# Minibinder swaps against ribosomal RNA large subunit methyltransferase H

The target is ribosomal RNA large subunit methyltransferase H from Bdellovibrionales.

Target sequence: MKNTFLCTQHNEAWALQAQQHYEQKINYFINFNIHSTKTKSLSREQKALKKEEDSKSLLKKIKPNSTVILFDERGKLCSSSLEFSKELISVWEGSPSQVYFIVGGAYGVNEKIKALSNKSLSLSRQSFNHHLAQIMALEQIYRSLSIWKNRPYHNS

Starting binder: GEELLRKFRAEMEREIREALKELGKDPPPEEIEAAVDEAFRSMGKSIRSADLRNPANKEALLVLARFFAEKLADQ

The predicted pose of the binder on its target:
Amino acid sequence: MKNTFLCTQHNEAWALQAQQHYEQKINYFINFNIHSTKTKSLSREQKALKKEEDSKSLLKKIKPNSTVILFDERGKLCSSSLEFSKELISVWEGSPSQVYFIVGGAYGVNEKIKALSNKSLSLSRQSFNHHLAQIMALEQIYRSLSIWKNRPYHNS
Amino acid sequence: GEELLRKFRAEMEREIREALKELGKDPPPEEIEAAVDEAFRSMGKSIRSADLRNPANKEALLVLARFFAEKLADQ
């Protein structure tokens, strides 16, 4: 089972270091990689174009017959890390061949990505800075794995 | 304002101290203060642009503070 985190590129040194840190911690539990797609520098008045260009770049990386989990503020809001973890654990226990976790850029993702998504989850009803959203998504994935792999085995 | 940022800095210090304690460390206050200063310098624009009254932004920044603490412990 392969897991790929798809996000828009972040050029600041602390963000790259934080991503590498989470990639290492998550790889202790599962096969996991982060793929940052290059983004175009577009003005604020080109919001819709930026959204479409980001979405096209993300879509190119998604293989057919994959499970897609979208982090989107209009997705299902989980009240706790435990509730969030149940959503991800249900996916991993199905043993899909490929899982994608998607975090869009500053203006989100287009309707094609939303329609492709098997689950849409919210990290908060309040707007994140989109760079912070990437870090919080990675933290929640890591927390979910910690819960999953440390969970008492009571169904055996 | 300035009071909100000062209160957040105190929260960040507690978070960094707790993270280091979980890793079996107990550095002197000077090293903790240096770690807080480094976190603020590295994330300064994100801290100043984020609405610190938004609990989601605050939690995200505290998660990053723990990342800086973990890097200090790995030196």

None of these binders has been made or assayed; all structures and binding effects are predictions.

## L64->V, F67->L and K71->F

Predicted binding is unchanged by L64->V, F67->L and K71->F in binder helix 3. The shorter V64 keeps target W14 but loses I135. L67 trades target Q17 for Y22, while F71 covers target Q17 and H21. In binder helix 2, M43 reaches target W14 and S46 hydrogen-bonds to target E12. Gains and losses may cancel, and the starting binder remains the parent sequence, the base for further swaps.

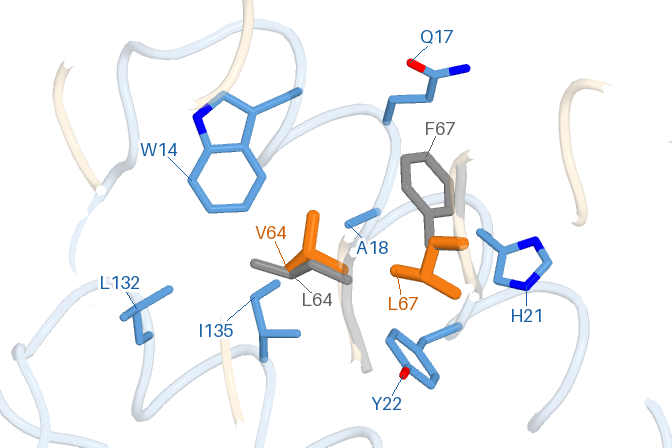
F67->L and L64->V, with old side chains gray, new ones orange, and target residues including W14, H21 and I135 blue. The close-ups each come from a single predicted structure, whose polar contacts are dashed; the text follows the consensus of the predictions, so the two can differ.

## A56->S and L64->I

With A56->S and L64->I, the design is about as likely to bind as the parent sequence, by the model. S56 stays against target F128, and its hydroxyl bonds to target S124. I64 meets target W14 and I135 just as leucine does, while binder E59 loses target M136. Neither swap is kept.

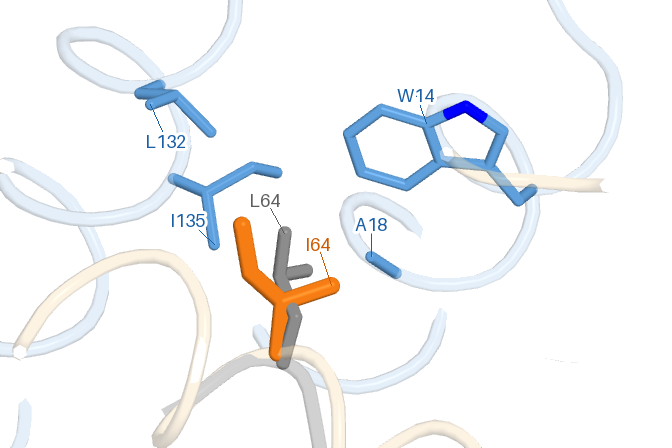
L64->I beside target W14, A18, L132 and I135.

## V63->I and L64->G

Together, V63->I and L64->G are expected to enhance affinity greatly. The longer I63 retains target M136 and E139 and adds I135, while G64 only grazes target W14 and I135. Binder M43 now rests against target W14, and binder S46 hydrogen-bonds to target E12 and W14, although binder A60 loses target F128.

Removing the leucine may let helix 2 close around the tryptophan while isoleucine takes over the neighboring hydrophobic contact, but neither swap is tested alone. This design becomes the parent sequence.

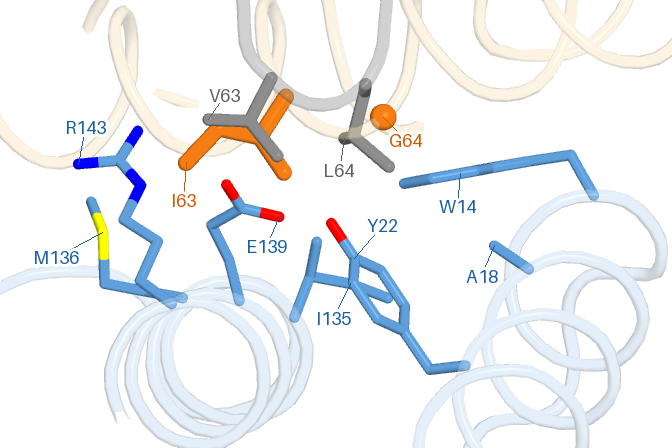
V63->I and L64->G with target W14, I135, M136 and E139.

## S42->E and E70->K

The design carrying S42->E and E70->K is a poorer predicted binder and is set aside. Position 42, in helix 2, only brushes target E12 and W14 either way. Binder E70 hydrogen-bonds to target H21 and forms a salt bridge with target K25, whereas K70 has no lasting partner. Reversing the charge opposite a lysine plausibly contributes. New hydrogen bonds elsewhere, including binder S49 to target N129, apparently do not compensate.

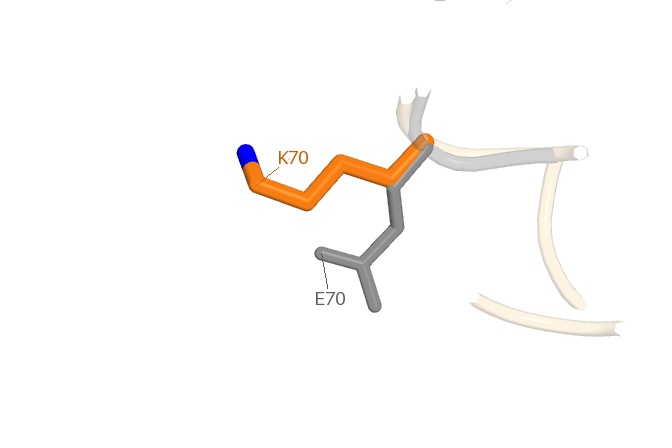
E70->K, with the old binder laid onto the new pose and no target residue near enough to draw.

## S46->R and F67->H

Predicted binding is sharply reduced by S46->R and F67->H, and the binder cannot be placed reliably. In the parent sequence, the small S46 bonds to target E12 and W14, and F67 lies across Q17, A18 and H21 of a target helix. Arginine may crowd the first site, and histidine may be too polar for the second.

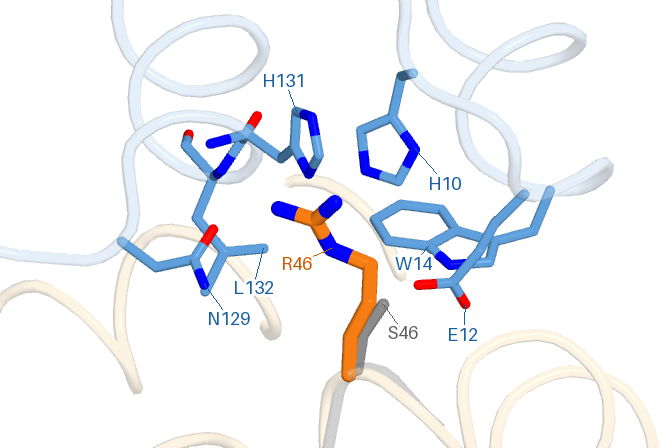
S46->R laid onto the parent pose, near target E12, W14 and H131.

## E59->Q, A60->G and D74->N

The helix 3 swaps E59->Q, A60->G and D74->N leave expected affinity about the same. Q59 touches target M136 as glutamate does, suggesting that this contact needs no charge. Glycine replaces alanine's packing against target L132 with glancing contacts to L132, I135 and M136. Binder position 74 holds no target residue in either form. The parent sequence stands.

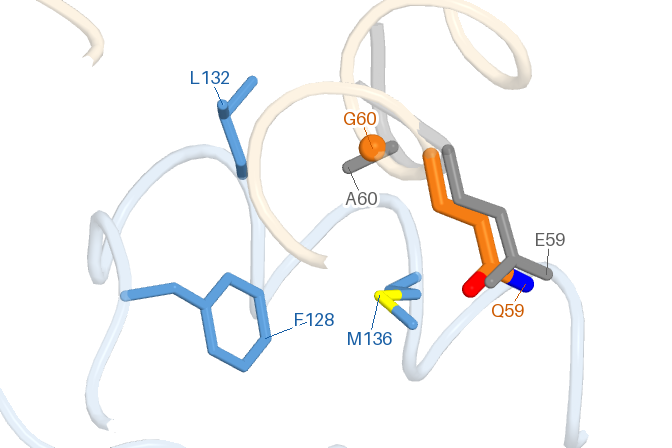
A60->G and E59->Q opposite target F128, L132 and M136.

## A60->E and F68->K

By the model, A60->E with F68->K is far less likely to bind, and no dependable complex emerges. In the parent sequence, A60 meets target L132 and F68 meets target W14. Both swaps put charge at nonpolar contacts, where shedding water would probably be costly.

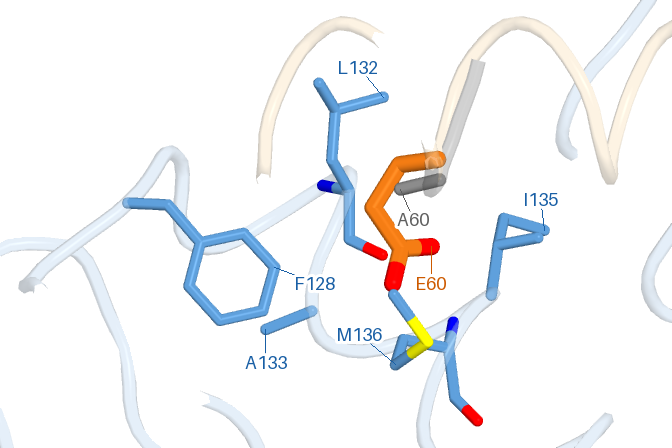
A60->E laid onto the parent pose, among target F128, L132, I135 and M136.

## A60->W and E70->D

A60->W and E70->D are expected to reduce affinity substantially. W60 leaves target L132, bonds to the target L123 backbone and contacts F128, M136 and Q140. The binder shifts, and its S46 loses target W14. The shorter D70 keeps target H21 but not the salt bridge to K25. The large ring may gain its contacts by displacing more useful ones.

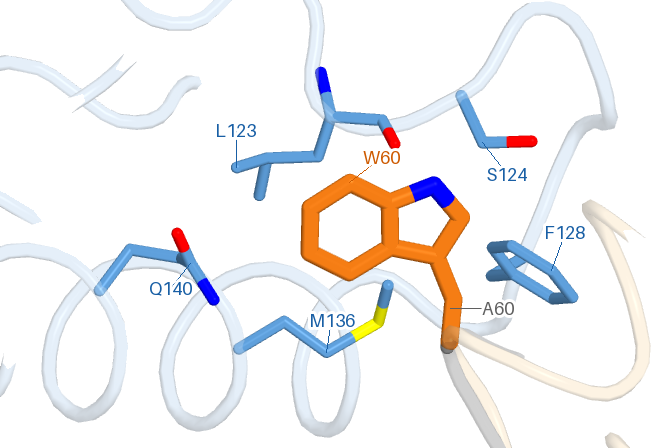
A60->W near target L123, F128, M136 and Q140, with the old binder laid onto the new pose.

## M43->F, S46->L and F68->Y

Combining M43->F, S46->L and F68->Y gives a much poorer predicted binder, with no trustworthy placement. All three original residues touch target W14. Leucine cannot make serine's side-chain hydrogen bonds, and the added bulk may overfill the space around the tryptophan.

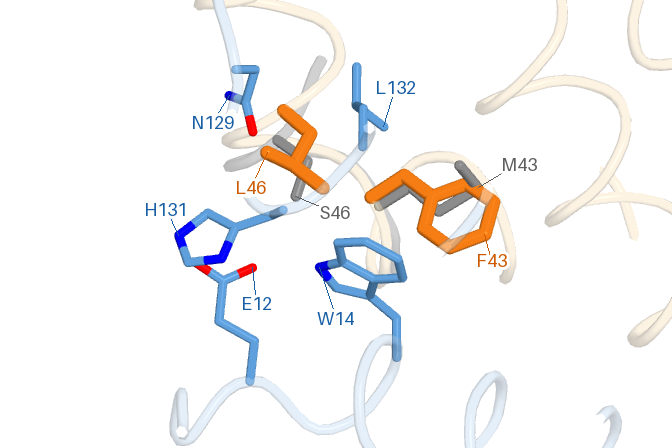
S46->L and M43->F around target E12, W14 and H131.

## K7->E, E22->D and A60->G

Predicted binding is improved by K7->E, E22->D and A60->G. Positions 7 and 22, in helix 1, make no sustained target contact before or after. G60 gives up alanine's packing against target L132 and only skims the surface. Meanwhile, binder S46 gains a hydrogen bond to target H131, and binder N54 and N57 settle against target Q126 and F128, respectively.

Losing the methyl group may permit a closer fit. However, A60->G brings no gain alongside E59->Q and D74->N, so the accompanying swaps seem to matter in ways the contacts do not explain. All three swaps enter the parent sequence.

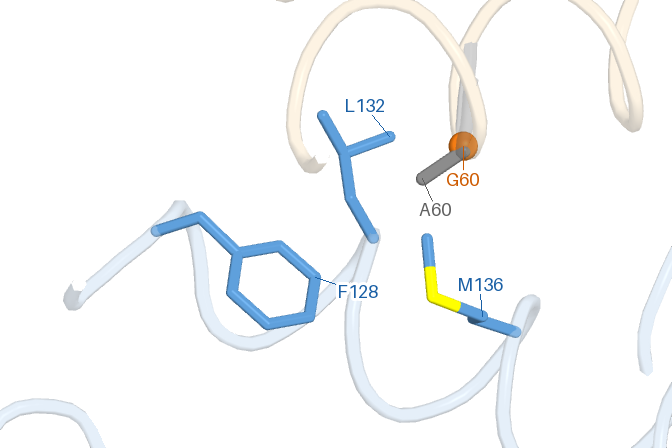
A60->G facing target F128, L132 and M136.

## F68->W and E70->S

The pair F68->W and E70->S is expected to reduce affinity greatly. W68 still lies against target W14, but the short, neutral S70 loses both the hydrogen bond to target H21 and the salt bridge to K25. This fits the other replacements of binder E70, though the larger ring at 68 could also carry a cost.

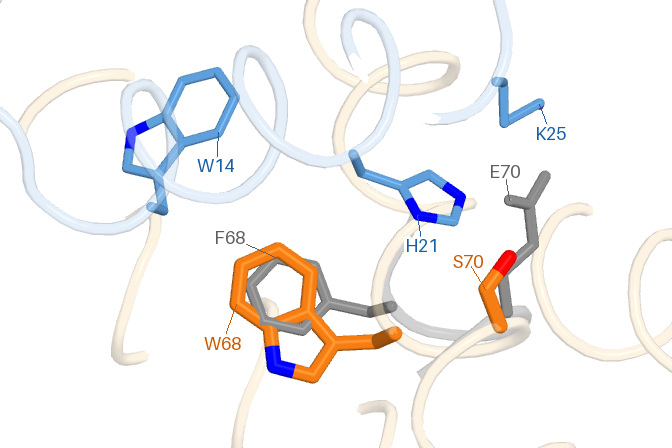
E70->S and F68->W with target W14, H21 and K25.

## D22->E, S42->L and I63->T

With D22->E, S42->L and I63->T, the model finds binding much less likely. The binder adopts a different pose, with L42 against target W14, N129 and L132, and its position 22 still uninvolved. T63 hydrogen-bonds to target Y22 but gives up isoleucine's contacts with target I135, M136 and E139. A small polar residue probably covers this largely hydrophobic patch poorly.

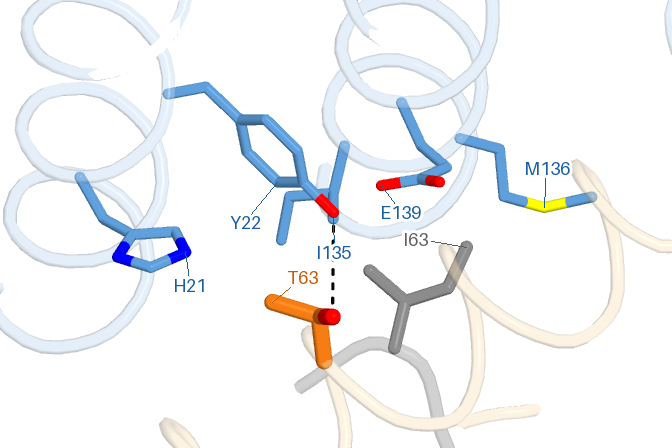
I63->T beside target Y22, I135, M136 and E139.

## A56->E and G60->A

A much poorer predicted binder results from A56->E and G60->A. E56 keeps target F128 and bonds to S124, and A60 regains target L132. Yet hydrogen bonds disappear between binder S46 and target H131, and between binder N57 and the target N129 backbone. The two larger side chains may hold the binder away from these partners.

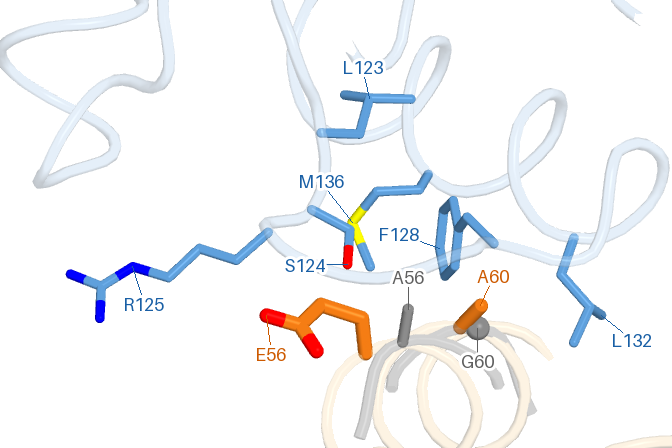
A56->E and G60->A near target S124, F128 and L132.

## A56->F and R66->D

Predicted binding is strongly reduced with A56->F and R66->D. F56 extends beyond target F128 to L123 and S124, while binder position 66 has no stable contact either way. The pose moves: binder E59 gains a salt bridge to target R143, but binder E70 loses its bridge to target K25. Bulk at one end of helix 3 may disturb the other end.

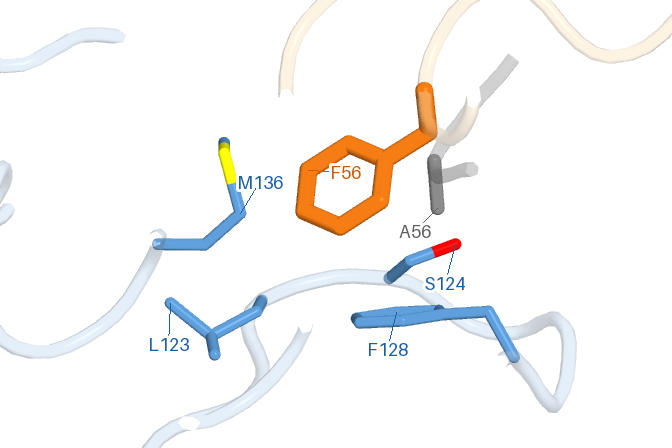
A56->F with target L123, S124, F128 and M136.

## E59->A and K71->Y

The E59->A and K71->Y design is far less likely to bind, by the model, and its position on the target is uncertain. In the parent sequence, E59 lies against target M136 and K71 grazes target Q17. Alanine may lose useful packing, or tyrosine may fit badly, although an earlier design tolerates phenylalanine at 71.

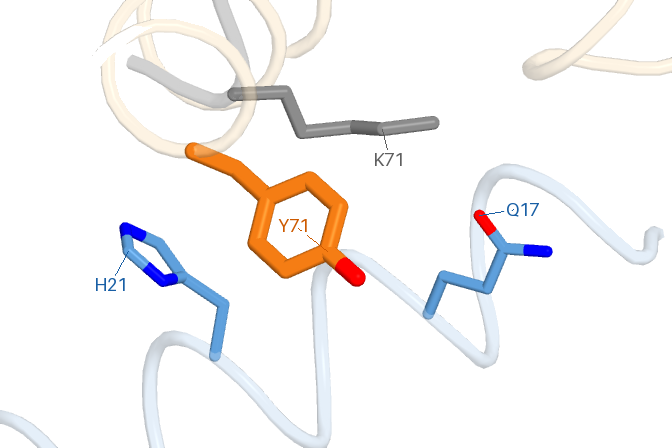
K71->Y laid onto the parent pose, beside target Q17 and H21.

## A19->K, A56->N and G60->M

Expected affinity falls steeply with A19->K, A56->N and G60->M. Binder position 19 stays out of the interface. N56 loses target F128, while M60 reaches target S124, F128 and M136. The binder shifts and its S46 releases target E12 and W14. As with tryptophan, a large residue at 60 seems to disrupt the hold of helix 2.

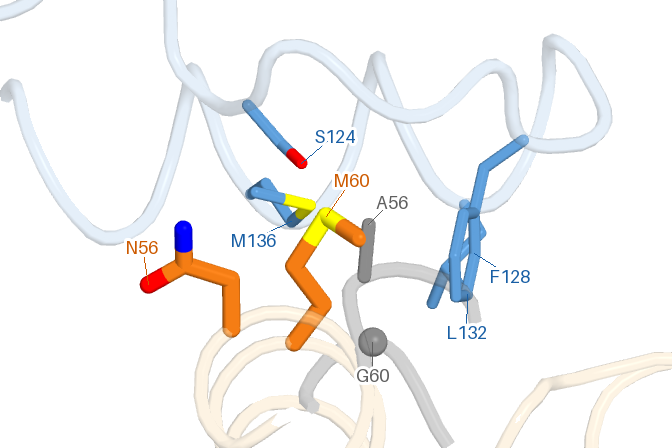
G60->M and A56->N among target S124, F128, L132 and M136.

## E15->R, E18->D and E59->Y

E15->R, E18->D and E59->Y make a far poorer predicted binder, without a reliable bound arrangement. Positions 15 and 18 in helix 1 do not engage the target in the parent sequence. Tyrosine may be too bulky beside target M136, but indirect effects from helix 1 cannot be excluded.

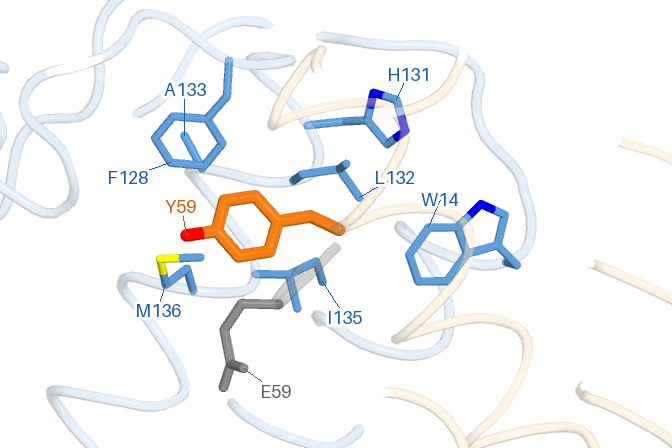
E59->Y laid onto the parent pose, near target F128, L132 and M136.

## S49->N, L61->F and R66->L

Predicted binding is greatly reduced by S49->N, L61->F and R66->L. N49 loses a faint contact with target N129, and L66 just reaches target E139. F61 keeps target L132 and adds W14, while binder S46 loses its bonds to target W14 and H131. The new ring may compete with the serine for room around the tryptophan.

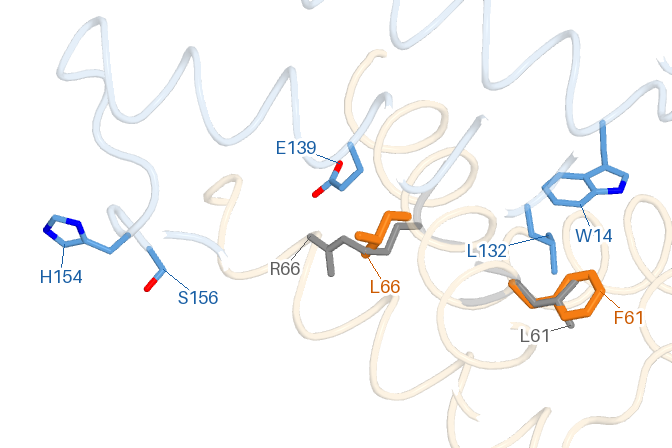
L61->F and R66->L with target W14, L132 and E139.

## The resulting binder

The best design carries K7->E, E22->D, A60->G, V63->I and L64->G. It is a far better predicted binder than the starting sequence, and its interface is modelled with confidence.

Final sequence: GEELLREFRAEMEREIREALKDLGKDPPPEEIEAAVDEAFRSMGKSIRSADLRNPANKEGLLIGARFFAEKLADQ

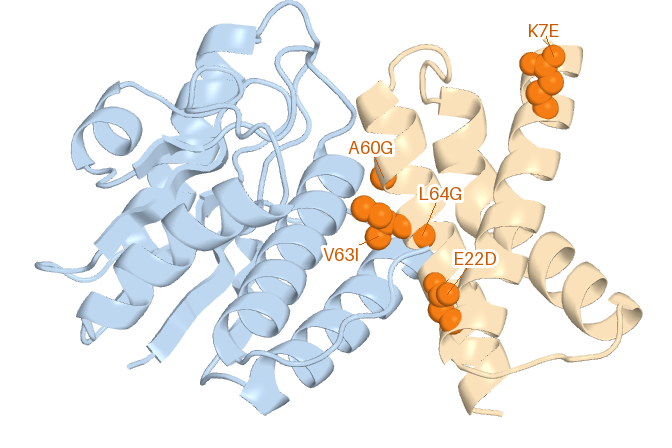
The final complex, with the target pale blue, the binder pale orange, and side chains that differ from the start as orange spheres.

## What this target wants

The predictions favor enclosing target W14 with the binder's hydrophobic M43 and F68 and a small polar S46, which hydrogen-bonds to target E12, W14 and H131. Along helix 3, they favor nonpolar packing: L61 on target L132, I63 on target Y22, I135, M136 and E139, and F67 on target Q17, A18 and H21. Glutamate at binder position 70 has the reach and charge for target H21 and K25. At the other end, binder N54, A56 and N57 hold the target loop from Q126 to N129, and binder E59 covers target M136.

The model also favors leaving room, with glycine at binder positions 60 and 64 and a small residue at 56. Because the swaps come in groups, these preferences are inferences. They argue against bulk or charge at 56 and 60, a polar residue at 63, replacing the glutamate at 70, and larger side chains that crowd S46 away from the target's tryptophan.